# Editing a minibinder against a Pirellulaceae RNA polymerase sigma factor

A tryptophan, the only one in the target sequence, presents its broad indole ring on a largely helical surface, alongside other nonpolar side chains, a glutamine and an acidic loop. The target is an RNA polymerase sigma factor from Pirellulaceae, possibly one domain of it, and the binder is a helical protein of 66 residues. All structures and effects described here are computed rather than measured, and real binding may differ.

Target sequence: MNDAPTNQSTNSCLLREHGQSVWNVIVRLLGDDGHDAADCFQQTYLQYAAQADKKSPVRNPNALLKKIAAARAIDLVRRRIRERGRTTVAEPDSMPAQRSFNPEAVLAEEELREALRFALIEIPPDQATAFVLTAIEEVSHEDAASVLGVTVNHLGVLLFRARKVLQTKLSVFAPEGRAK

Starting binder: SEIDELFLEISFYILIFIYNIYRKNGDGDEKIKEVIKRFIERLEKLASNGSEEAREYLEEFEKYKQ

Modelled complex:
Amino acid sequence: MNDAPTNQSTNSCLLREHGQSVWNVIVRLLGDDGHDAADCFQQTYLQYAAQADKKSPVRNPNALLKKIAAARAIDLVRRRIRERGRTTVAEPDSMPAQRSFNPEAVLAEEELREALRFALIEIPPDQATAFVLTAIEEVSHEDAASVLGVTVNHLGVLLFRARKVLQTKLSVFAPEGRAK
Amino acid sequence: SEIDELFLEISFYILIFIYNIYRKNGDGDEKIKEVIKRFIERLEKLASNGSEEAREYLEEFEKYKQ
Repeated sequence: MNDAPTNQSTNSCLLREHGQSVWNVIVRLLGDDGHDAADCFQQTYLQYAAQADKKSPVRNPNALLKKIAAARAIDLVRRRIRERGRTTVAEPDSMPAQRSFNPEAVLAEEELREALRFALIEIPPDQATAFVLTAIEEVSHEDAASVLGVTVNHLGVLLFRARKVLQTKLSVFAPEGRAK
Repeated sequence: SEIDELFLEISFYILIFIYNIYRKNGDGDEKIKEVIKRFIERLEKLASNGSEEAREYLEEFEKYKQ
């Protein structure tokens, strides 16, 4: 059983402490853990190190790492969708996964995740990043505003705009009682 | 330079982190295995171009695997 390396550094500590949550942000947004996820993960930490100000310590390293990771992953999703002219993503042929009596609700979860990914790339990057940080990663509004470099009020505007677009793009998944 | 040293340090610790994920998954996660291979090849290229730090990180990684 291998032990961790004995060389300790700020970056090694940040990886031990935050690595799994940052990795999960990237994998969740990309939908896989291949080369792009690993490159995104590496570039996230390189960018964090470049942005860290020795005169002003980073207040919430986890929030800043997640912000960088989300922004970079969203950019990668955009590039991938441009390359997805090929249809390798469709997988309708699973063994008989039993559909519920309300198949719209059951199938919507899988389709909702992909629709969310497509919707996130259609809104401005700051709005998409704000949404990921607060609604998905549950970063506090104060910390999200801080790492985005905006006021809490401005974050509210970003989130309102993001939700408006997402509501439009995702309206087909809404329960029957909600107007589209 | 300091930037080159930072790049190598982060690359090495990312390699360790991803290797630990690979061990946890255990069952031939081919995507992670290819990622590990790519990181090692990157370090090998730097070492062959004269980077003593990259060579030392490669040796340290081999010891870590044991």

The binder's first helix lays Leu6, Phe7, Ile10, Ile14, Phe17 and Ile21 along a track running from target Ala49 and Leu46 to Trp23. Its second helix covers the target from Asp33 to Gln42. Each candidate is made from, and compared with, the parent sequence, meaning the best design up to that point.

## Candidate 1: I21R

I21R lowers the predicted affinity. In the parent sequence, binder Ile21 rests against target Trp23, whereas the arginine variant cannot be placed reliably on the target. A flexible, charged side chain probably covers the indole less well than compact, nonpolar isoleucine.

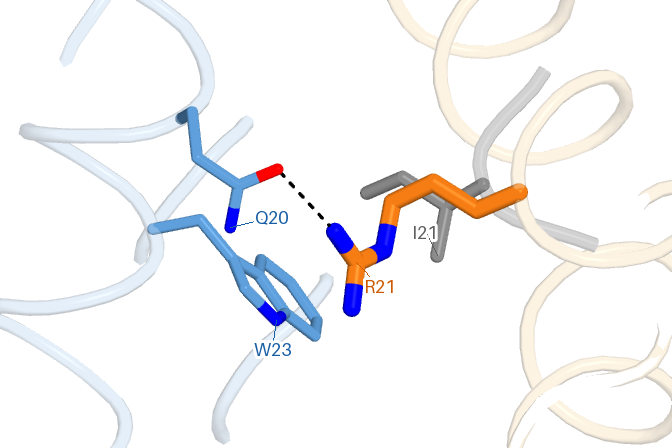
I21R near target Gln20 and Trp23, with the old side chain in gray, the new one in orange and target residues in blue. Dashes in these pictures mark polar contacts in a single prediction; some don't hold up in repeat predictions, and the text doesn't count them.

## Candidate 2: F17Y and I32L

The pairing of F17Y with I32L is disfavored by the calculation. Binder Phe17 sits among target Gly19, Gln20, Trp23 and Phe41, while binder Ile32, on the second helix, touches target Asp33. The variant's contacts are uncertain. Burying a tyrosine hydroxyl among aromatic rings could be costly, but the effects of the two edits cannot be separated.

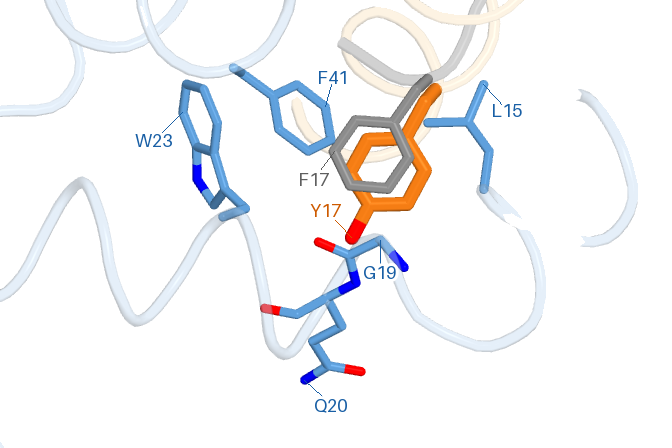
F17Y among target Leu15, Gly19, Gln20, Trp23 and Phe41.

## Candidate 3: F17M and F39S

With F17M and F39S, the design is less likely to bind, by the model. The binder gives up the ring facing target Trp23 and Phe41 and the second-helix ring lying against target Gln42, and no dependable arrangement emerges. Neither methionine nor serine offers a flat packing surface, so either loss could matter.

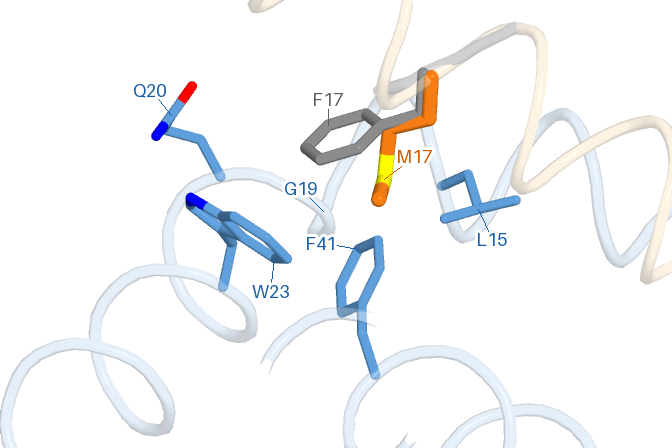
F17M superimposed on the parent's pose, with target Leu15, Gly19, Trp23 and Phe41.

## Candidate 4: I21Y and Q66H

The predicted effect of I21Y with Q66H is negative. Binder Gln66 ends the chain and has no persistent contact with the target, so suspicion falls on the replacement of Ile21 beside target Trp23. Tyrosine may be too bulky there, although the variant's placement is too doubtful to show this.

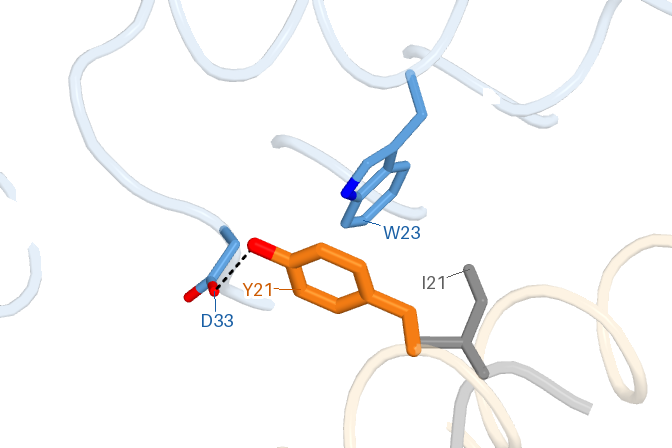
I21Y beside target Trp23 and Asp33.

## Candidate 5: I10V and F17L

The modelled interaction gets weaker with I10V and F17L. Binder Ile10 normally nestles against target Asn11, Tyr45 and Leu46, two helical turns from binder Phe17. Both replacements are nonpolar but smaller, and the complex becomes poorly defined. This suggests that size or shape matters at one or both positions.

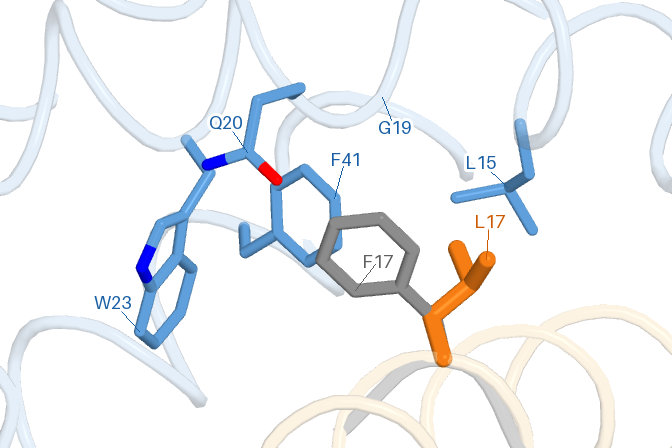
F17L overlaid on the parent's pose, among target Leu15, Gly19, Trp23 and Phe41.

## Candidate 6: R23I and I32L

Predicted affinity is lower for R23I combined with I32L. Binder Arg23, on the first helix, has no lasting partner on the target, and binder Ile32 meets target Asp33. With no trustworthy structure for the variant, the contacts do not explain the decline. The starting design remains the parent sequence.

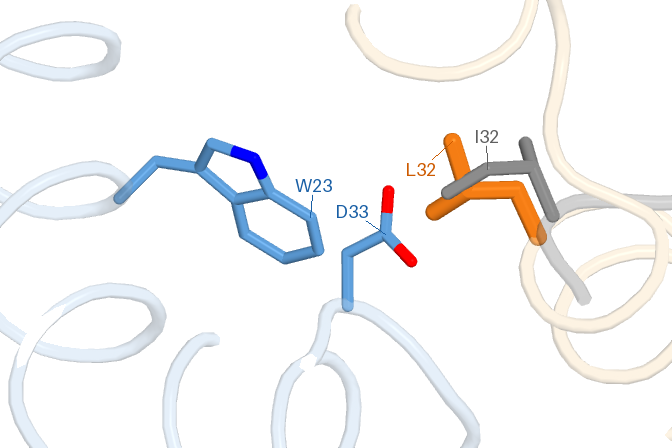
I32L placed on the parent's pose, near target Trp23 and Asp33.

## Candidate 7: F7Y and R42K

F7Y with R42K is favored by the calculation. The ring at binder position 7 moves from target Leu46 to Gln42, a polar neighbor that may suit tyrosine. On the second helix, binder Lys42 keeps the hydrogen bond that arginine makes to target Gln42 but loses the salt bridge to target Asp39. Binder Lys31 also leaves target Gly34.

That salt bridge thus appears dispensable, though neither edit can be credited alone. Both enter the parent sequence.

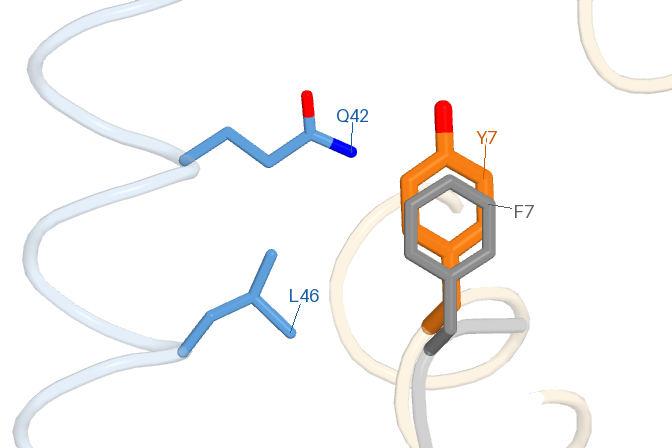
F7Y with target Gln42 and Leu46.

## Candidate 8: E9D and E34Y

E9D and E34Y make the design much less likely to bind, by the model. Binder Glu9, on the first helix, hydrogen-bonds to target Ser9 and Asn11, while binder Glu34, on the second, only grazes target His35. The variant finds no settled position. Aspartate keeps the charge but is a methylene shorter and may fail to reach those partners, although the tyrosine could also contribute.

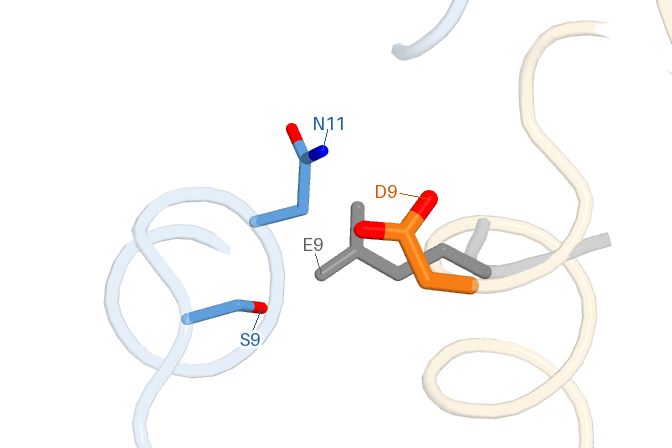
E9D superimposed on the parent's pose, facing target Ser9 and Asn11.

## Candidate 9: Y13T and E60I

Y13T plus E60I has a strongly negative predicted effect. Binder Tyr13 lies against target Pro5 and Ser12, and binder Glu60, on the third helix, just brushes that proline. The new contacts cannot be assigned with confidence. Threonine is small and β-branched, so it may leave a gap or strain the first helix.

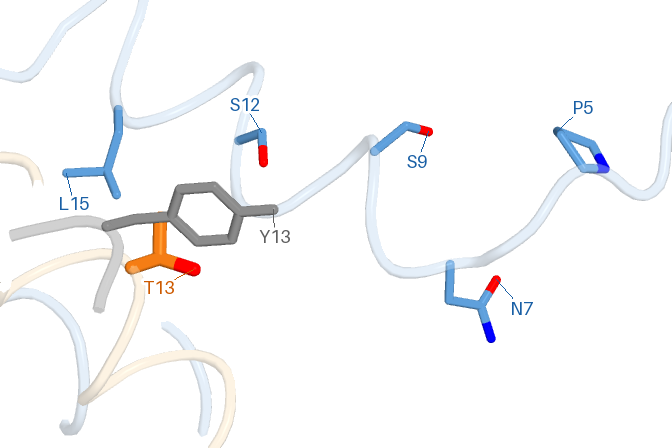
Y13T near target Pro5, Ser9, Ser12 and Leu15.

## Candidate 10: Y13L

Y13L raises the predicted affinity. Binder Leu13 gives up tyrosine's contact with target Pro5, keeps target Ser12, and adds target Asn11 and Leu15. Leucine is comfortable in a helix and appears to fit the target's helical surface better, with target Leu15 as a nonpolar partner. This lone edit accounts for the gain and is carried forward.

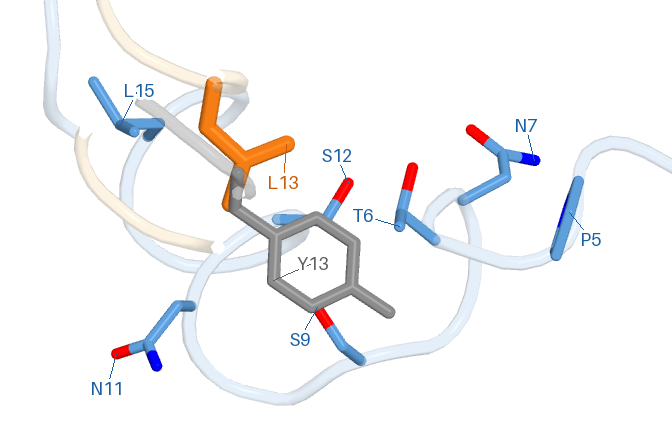
Y13L near target Pro5, Asn11, Ser12 and Leu15.

## Candidate 11: I14R and F17H

The calculation heavily disfavors I14R with F17H. Binder Ile14 contacts target Leu15, Phe41 and Gln42, and binder Phe17 extends that patch to target Trp23. The edits put a charge and a polar ring into the nonpolar center of the interface. The cost of stripping water from these groups may explain why no convincing complex forms.

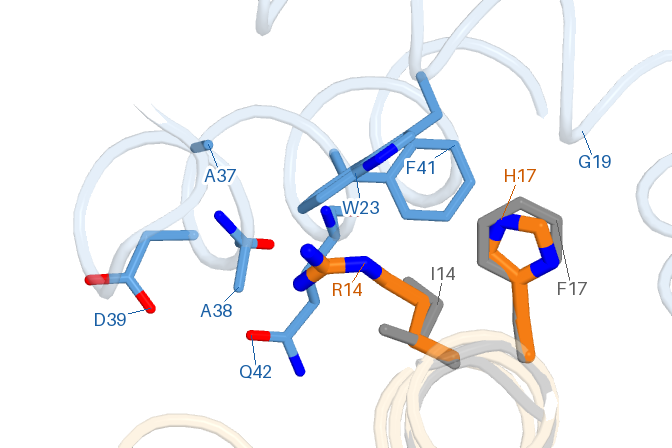
I14R and F17H overlaid on the parent's pose, with target Gly19, Trp23, Ala38, Phe41 and Gln42.

## Candidate 12: L13F and K37D

Predicted affinity is far lower with L13F and K37D. Binder Phe13 still reaches target Ser12 and Leu15 but loses Asn11, and binder Leu6 separates from target Leu46. The rigid ring may shift the first helix. Binder position 37 makes no sustained target contact in either form, yet a charge reversal there could unsettle the second helix.

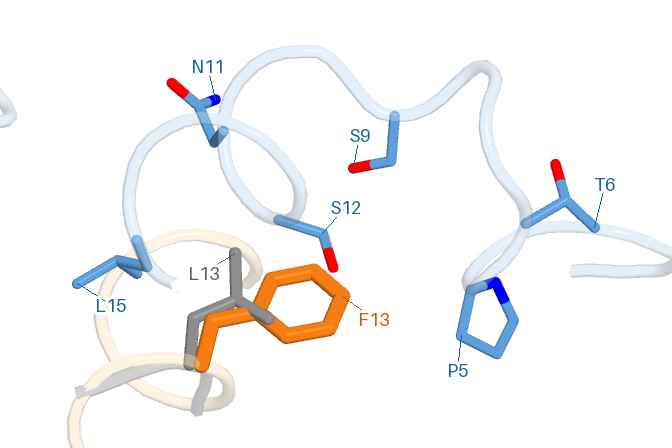
L13F beside target Asn11, Ser12 and Leu15.

## Candidate 13: E34Y

On its own, E34Y weakens the modelled interaction. In this parent sequence, binder Glu34 leans on target His35. Tyrosine does not maintain that contact, and neighboring binder Val35 loses the histidine as well. The slimmer, acidic glutamate seems the better match, which hints that E34Y also plays a part in candidate 8.

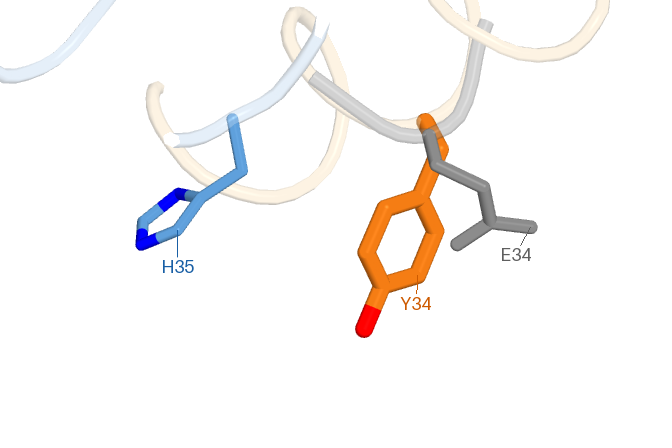
E34Y next to target His35.

## Candidate 14: L13N and I21V

A design carrying L13N and I21V is far less likely to bind, by the model. Binder Asn13 only skims target Asn11, Ser12 and Leu15, and binder Val21 scarcely reaches target Trp23. Binder Leu6 again loses target Leu46. A polar replacement and a shorter one plausibly loosen the first helix together, though their shares are unknown.

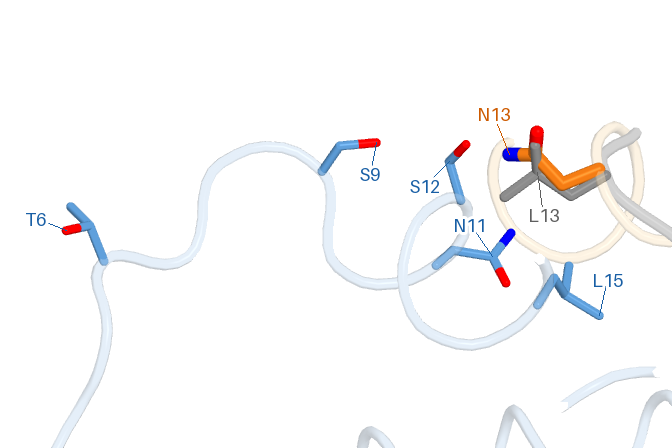
L13N facing target Asn11, Ser12 and Leu15.

## Candidate 15: I3K

For I3K, the predicted effect is positive. Neither side chain at binder position 3, near the start of the first helix, consistently meets the target. Elsewhere, binder Ile18 gains contact with target Ala38, and binder Lys31 with target Gly34. Lysine may suit an exposed position better, but no direct contact explains the gain. The edit is retained.

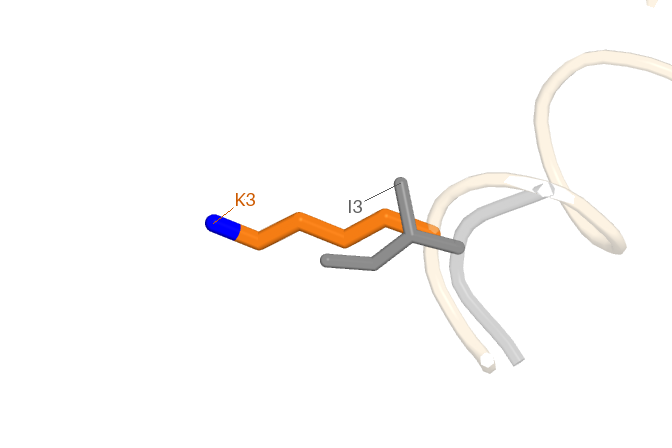
I3K, with no target residue close enough to be drawn.

## Candidate 16: S11T and I32L

The modelled interaction gets stronger with S11T and I32L. Binder Thr11 preserves serine's hydrogen bond to target Gln42, and binder Leu32 stays against target Asp33, while binder Ile18 loses target Ala38. Threonine's methyl group might steady its hydroxyl, but the contacts reveal no clear cause. I32L also appears in two disfavored candidates and is never tested alone, so its own effect is unresolved. Both edits are kept.

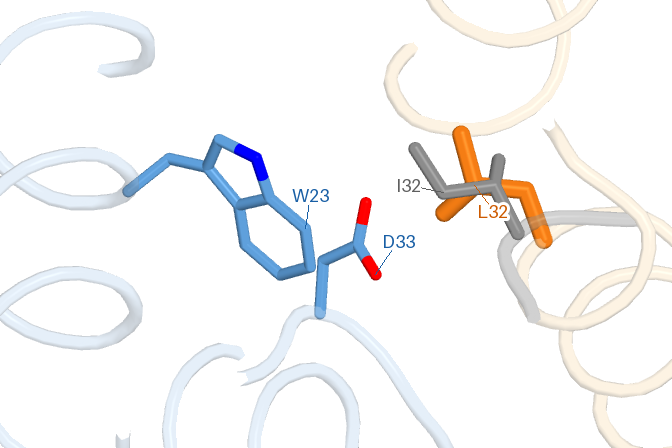
I32L near target Trp23 and Asp33.

## The combined edits: I3K, F7Y, S11T, Y13L, I32L and R42K

Candidate 16 is the best design overall, with a confidently modelled interface and a predicted affinity far higher than that of the starting binder.

Final binder: SEKDELYLEITFLILIFIYNIYRKNGDGDEKLKEVIKRFIEKLEKLASNGSEEAREYLEEFEKYKQ

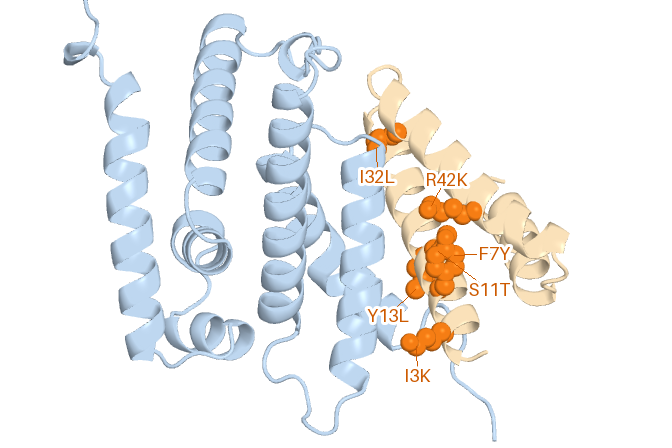
The whole final complex, with the target in pale blue, the binder in pale orange and side chains that differ from the start as orange spheres.

The predictions favor a continuous nonpolar face on the binder's first helix. Ile10 meets target Tyr45 and Leu46, Leu13 and Ile14 share target Leu15, Phe17 lies between target Phe41 and Trp23, and Ile18 and Ile21 help cover that tryptophan. At the other end, binder Leu6 rests on target Ala49, and binder Tyr7 now contacts target Leu46. Single edits give the clearest support for aliphatic side chains: leucine over tyrosine at binder position 13, and isoleucine over arginine at 21.

Around this face, the favored design supplies hydrogen bonds from Glu9 to target Ser9 and Asn11, and from Thr11 and Lys42 to target Gln42. Binder Leu32, Val35 and Phe39 add nonpolar cover from the target's acidic loop to that glutamine, with no apparent need for a salt bridge to target Asp39.

The calculation disfavors tyrosine at binder position 34, along with candidates that put charged or polar groups at 14, 17 or 21 or shorten the side chains at 9, 10 or 21. No candidate that replaces binder Phe17 is favored. Most of these cautions rest on paired edits, so they apply more firmly to the interface as a whole than to any single position.